Target, a cyclic-phosphate processing Receiver domain-containing protein from Bacillota: MKIWLDDIRPAPEGYVWCKSVNIAKRTIESAEEPIVLIDCDHDLGDYAYDGGDGIKLLDWLVENERFYPIRLHTMNPVGRENMLRMIRRYW

Starting minibinder, 69 residues: QTLREQFEAVERAAREFRGDPEVAANIRRKIGNLRRMLEVFEEGDEELEEAIRQRIGFARERIEEEAAQ

Here is the predicted structure of the unmutated complex.
Amino acid sequence: MKIWLDDIRPAPEGYVWCKSVNIAKRTIESAEEPIVLIDCDHDLGDYAYDGGDGIKLLDWLVENERFYPIRLHTMNPVGRENMLRMIRRYW
Amino acid sequence: QTLREQFEAVERAAREFRGDPEVAANIRRKIGNLRRMLEVFEEGDEELEEAIRQRIGFARERIEEEAAQ
């Protein structure tokens, strides 16, 4: 299973589209197949009150020791750098 | 350079690391995580390949940073 975390841009073919961090968490926990890639935006607009910005998914992954491969498709340079810093530190 | 070749290089560097035991354990854990990902990796998955290469690069950078201290 490949996960696409983005509030607006639709998932590419072969991805499961999650619009919020809390939806992504539930999708990961209920998955009936291995999670092989998560591709994240940082800014989730109106969906950010449902689990925060995309970096909050990385927080949860670290807390739960779930170190899946991560790609970032965010165009927010500050958000991207903060998420990369977490990946460098914990993955 | 193939993904396997890059992984083998960082795995070798991790084995040769002689720094702080806690740091060495963390580096070996990262190598173990990478090995599991490579076991399920299929050739032609460019997005997964890019993600794995990025993680190999981060592990190599960590080893180099710690070795320089």

The site on the target comprises strand residues (K2, L37, I70, R71), loop residues (Y15, P34, V36, F67, Y68, P69, W91) and helical residues (L84, I87, R88, R89, Y90). All structures and binding effects described here are computed predictions, not experimental measurements.

The binder faces this site with helices 2 and 3. Binder D45 and E47 form salt bridges with target K2, E50 with target R71, and E61 with target R88. Binder M37 and L48 lie against target P69, and F58 against target I87 and R88. Binder K30 and R55 each contact target W91 and hydrogen-bond to the target backbone. Each mutant is compared with its parent, the best design up to that point.

The R55T mutant is predicted to bind much less strongly. In the parent, R55 on helix 3 hydrogen-bonds to the backbone of target F67 and rests against W91. Threonine is likely too short to make the same hydrogen bond, although the mutant has no reliable bound model in which to check this.

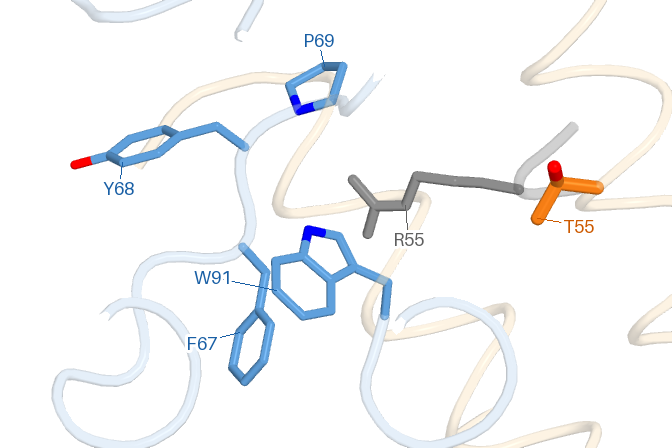
R55T overlaid on the parent's pose near target F67, Y68, P69 and W91, with the old side chain in gray, the new one in orange and target residues in blue. The close-ups each come from a single predicted structure, whose polar contacts are dashed; some don't hold up in repeat predictions, and the text doesn't count them.

Predicted binding with R55W worsens sharply. Tryptophan offers a large surface but cannot be placed with confidence against the target. Its rigid ring appears to be a poor substitute for a flexible arginine that reaches both target W91 and the F67 backbone.

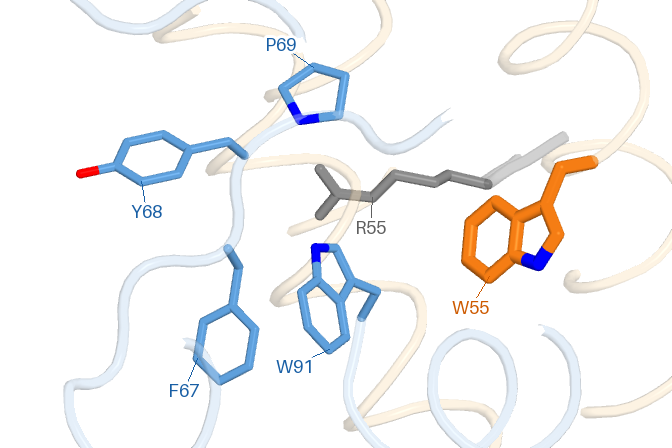
R55W overlaid on the parent's pose, with target F67, Y68, P69 and W91.

Introduced into the parent, E47F/R55L produces a large predicted loss in binding. Binder E47, on helix 3, pairs with target K2, hydrogen-bonds to Y15 and lies against Y15 and R71. Nonpolar side chains can reproduce neither its polar interactions nor that of binder R55. No dependable complex results, and the two effects cannot be separated.

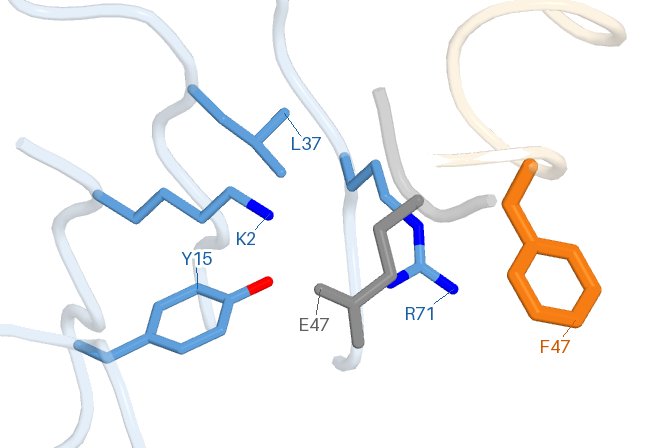
E47F overlaid on the parent's pose, with target K2, Y15, L37 and R71.

Under I52L, the interface is expected to become much stronger. Binder I52, on helix 3, has no persistent target contact, whereas leucine reaches target P69. Binder K30 also gains contact with target Y90. Moving the side-chain branch away from the backbone plausibly improves the fit to the proline ring, and leucine generally suits helices better. This mutant becomes the parent.

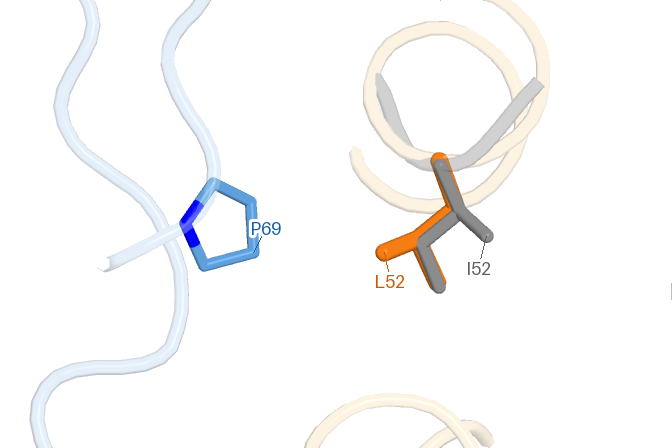
I52L beside target P69.

The A51T mutant is predicted to bind less strongly. Binder A51, on helix 3, only grazes target L37, P69, I70 and R71, while threonine makes fuller contact with L37, P69 and R71. However, binder K30 loses target Y90. The branched, partly polar side chain may crowd a close approach and shift the binder.

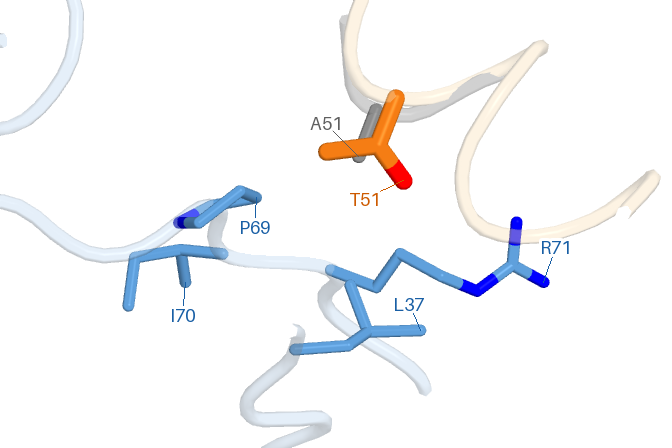
A51T with target L37, P69, I70 and R71.

Modelled binding with D45V/R62F worsens greatly, leaving no well-defined complex. Valine removes the charge with which binder loop residue D45 pairs with target K2, while binder R62 has only a glancing contact with target R89. The lost salt bridge is a plausible cause, but neither mutation is examined alone.

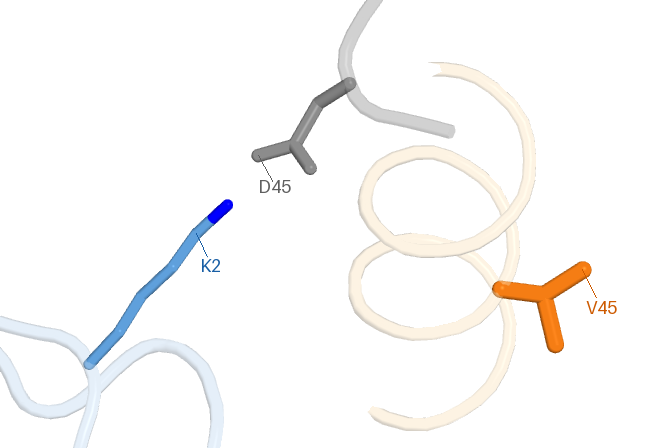
D45V overlaid on the parent's pose, beside target K2.

Introduced into the parent, R55L produces a large computed loss in binding. Binder R55 rests against target W91 in this background. Leucine could in principle also cover an aromatic ring, yet the mutant's placement is uncertain, suggesting that hydrophobicity alone does not replace arginine here.

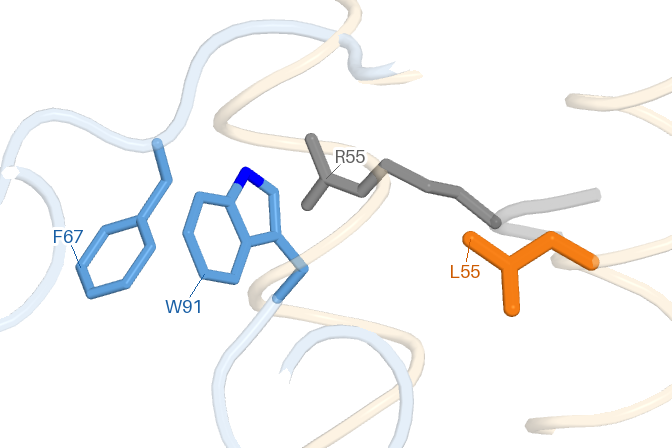
R55L overlaid on the parent's pose, with target F67 and W91.

Under R29A/R55S, the interface is predicted to become much weaker. Binder R29, on helix 2, brushes target F67 and Y90, and binder R55 contacts target W91. Both mutations exchange a long, charged side chain for a small one. The bound arrangement is unreliable, and this mutant alone cannot apportion the loss.

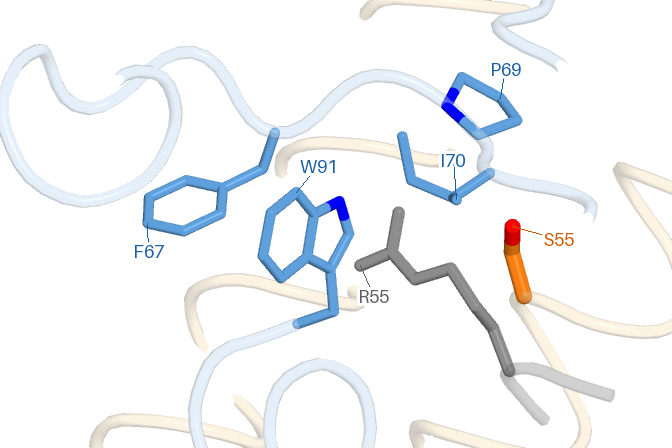
R55S with target F67, P69, I70 and W91.

The E50N mutant is expected to bind far less strongly. Binder E50, on helix 3, forms a salt bridge with target R71, which the shorter, neutral asparagine cannot retain. The absence of a convincing complex suggests that this charge pair helps to position the helix.

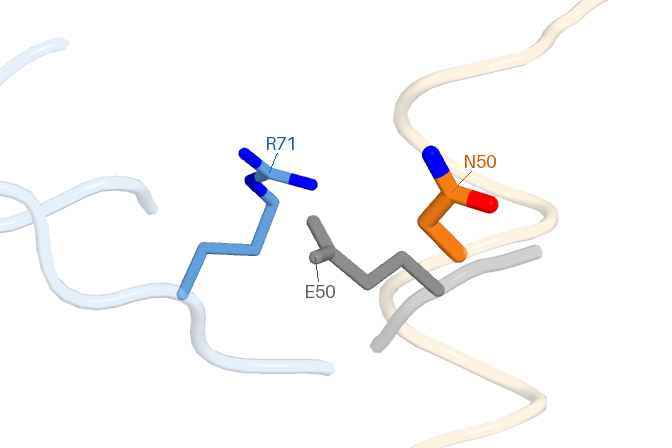
E50N beside target R71.

Predicted binding with R29A alone worsens sharply, with no dependable bound model. The light contacts of binder R29 with target F67 and Y90 do not explain so large an effect. The result also means that the R29A/R55S loss cannot be assigned to the serine.

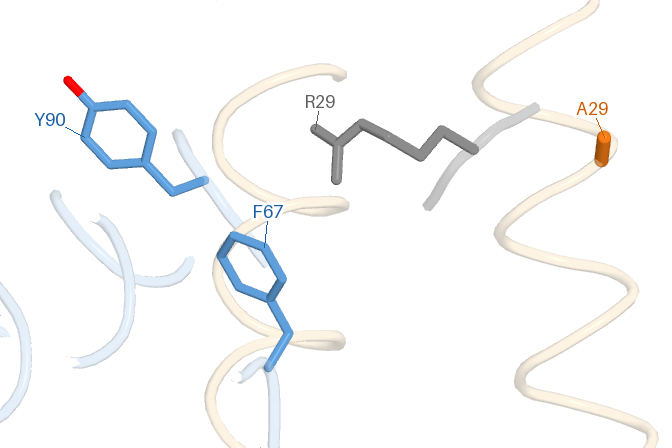
R29A overlaid on the parent's pose, with target F67 and Y90.

Introduced into the parent, F58Q produces a large predicted loss in binding. Binder F58, on helix 3, covers target I87 and R88, whereas glutamine retains only R88. Binder R55 shifts from target W91 to I87, binder K30 loses target Y90 and gains a hydrogen bond to the R88 backbone, and binder E61 loses its salt bridge to target R88. The aromatic ring seems to provide nonpolar packing that also keeps neighboring contacts in register.

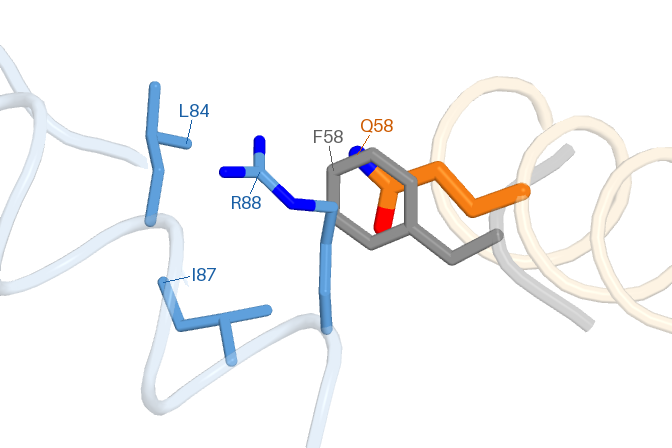
F58Q with target L84, I87 and R88.

Under A51W, the interface is expected to become much weaker. The binder's alanine methyl lies near target L37, P69, I70 and R71, and an indole probably cannot fit in that space. No reliable complex is obtained, consistent with the crowding inferred for threonine.

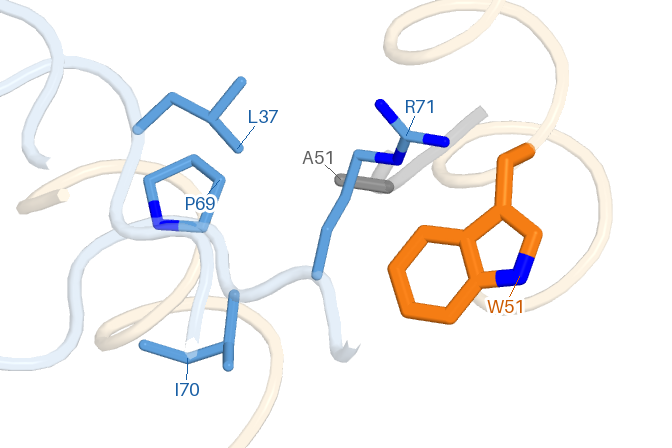
A51W overlaid on the parent's pose, with target L37, P69, I70 and R71.

The L48A/A59V mutant is predicted to bind more strongly. Both positions lie on binder helix 3. Position 48 gives up packing against target P69 for light contact with V36 and L37, while position 59, previously without a stable contact, just reaches target W91. Binder V40 now meets target P34 and binder A51 settles against target P69, although binder E47 loses its contacts with target Y15. The binder appears to reseat, an effect that cannot be credited to either mutation alone. Both are carried forward.

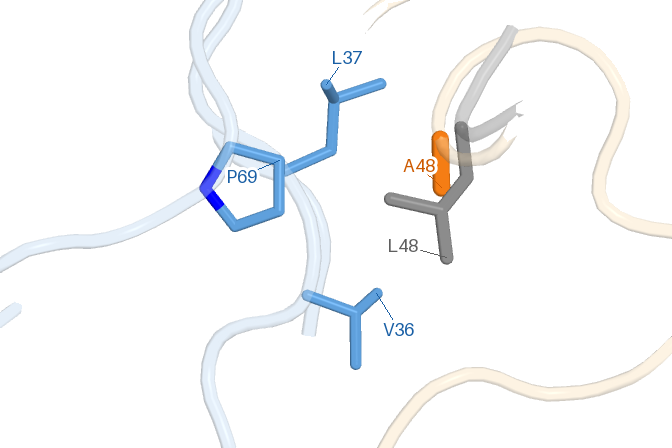
L48A with target V36, L37 and P69.

Predicted binding with R55T improves in this parent. Here binder R55 hydrogen-bonds to the backbone of target I70 and contacts I87 and W91. Threonine keeps only W91, but binder A51 gains contact with target I70, so the shorter side chain may let helix 3 approach more closely. The same mutation is strongly unfavorable in the starting design, which implies that its benefit depends on one or more of L48A, I52L and A59V. This mutant becomes the parent.

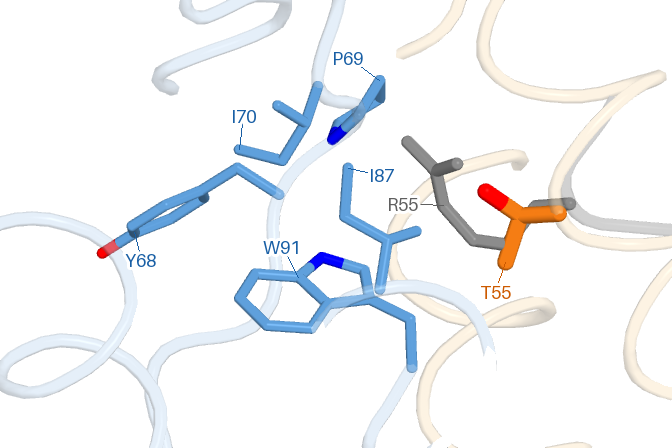
R55T with target Y68, P69, I70, I87 and W91.

Introduced into the parent, A51Y produces a large computed loss in binding. Binder A51 now sits directly against target P69 and I70, and the tyrosine mutant has no trustworthy placement. As with threonine and tryptophan, lack of room is the likely reason.

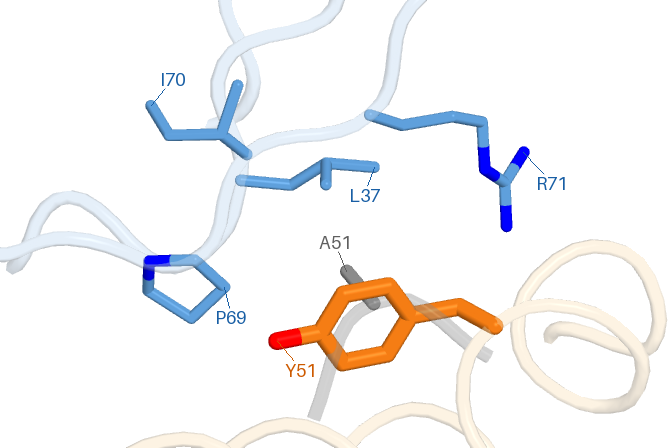
A51Y with target L37, P69, I70 and R71.

Under K30V/D45Y, the interface is predicted to become much weaker. On binder helix 2, valine retains target W91 but loses the lysine's contact with Y90 and its hydrogen bond to the R89 backbone. Binder Y45 contacts target V36 in place of the salt bridge to K2. Binder E47 and E50 also disengage from target R71. New packing of binder M37, E47 and A48 against target W91, K2 and P69, respectively, apparently fails to offset the lost polar interactions. The share due to each mutation is unresolved.

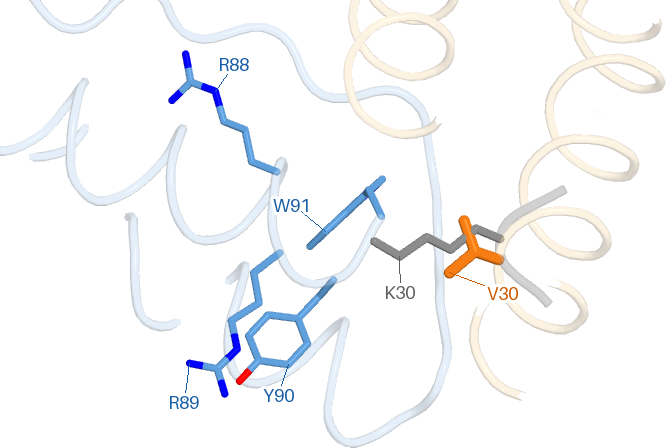
K30V with target R88, R89, Y90 and W91.

The V59W mutant is expected to bind much less strongly. Binder V59 only skims target W91, whereas tryptophan lies against it and hydrogen-bonds to its backbone. Binder K30, however, loses target W91, and its backbone hydrogen bond moves from target R89 to Y90. The new ring may gain its contacts by displacing a more valuable lysine interaction.

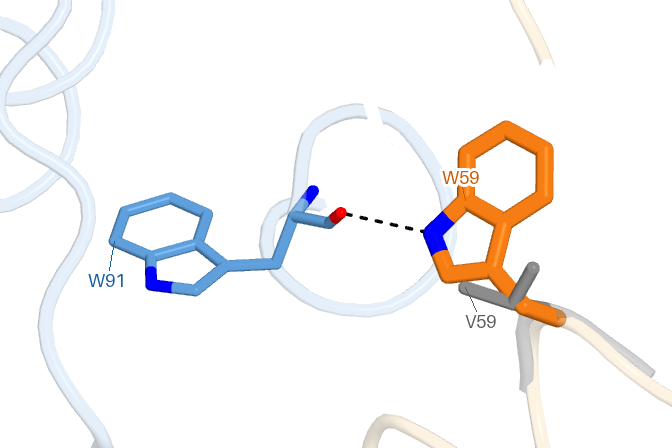
V59W beside target W91.

Predicted binding with V40I holds at about the parent's level. Both side chains, on binder helix 2, contact target P34 and V36, so the extra carbon seems to be accommodated without benefit. The parent is retained.

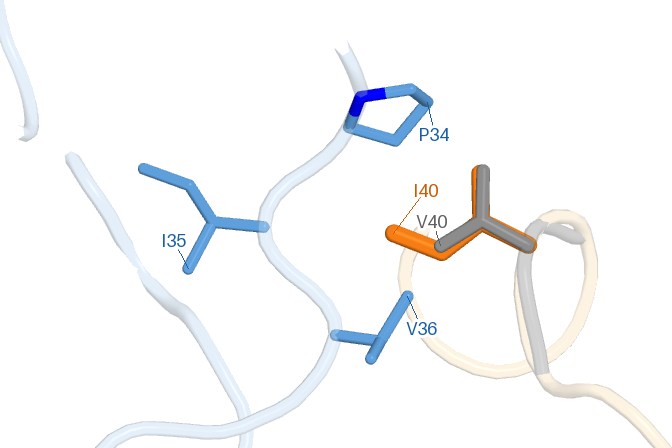
V40I with target P34, I35 and V36.

The best design overall is L48A/I52L/R55T/A59V, which has a confidently modelled interface and is predicted to bind far more strongly than the starting design.

Its sequence is: QTLREQFEAVERAAREFRGDPEVAANIRRKIGNLRRMLEVFEEGDEEAEEALRQTIGFVRERIEEEAAQ

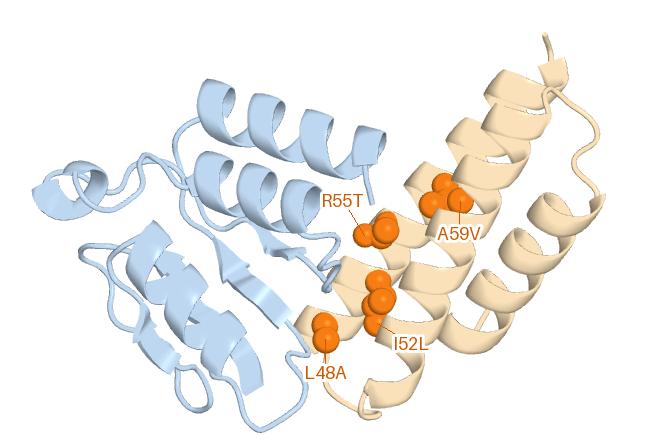
The final complex, with the target in pale blue, the binder in pale orange and the side chains of L48A/I52L/R55T/A59V as orange spheres.

The predictions favor a binder that fits closely around target P69, with leucine at binder position 52 and alanine at 51. Alanine at 48 and valine at 59 are favored as a pair, and in that background threonine at 55 suits target W91. Binder F58 supplies an aromatic face for target L84, I87 and R88. On helix 2, binder N33 contacts target F67, binder M37 covers target F67, Y68 and P69, and either valine or isoleucine at binder position 40 serves for target P34 and V36.

Around this packing, the predictions favor acidic binder residues at 45 and 47 for target K2 and at 50 for target R71, along with a lysine at 30 that reaches the target R89 backbone. Binder R29 is also worth retaining, although its role is unexplained. The predictions disfavor enlarging position 51, placing tryptophan at 59, exchanging the ring at 58 for a polar amide, and giving up the salt bridges to target K2 and R71. Replacing binder R55 is favored only after the surrounding packing has changed, and an added contact is a poor trade when it displaces those already holding the interface.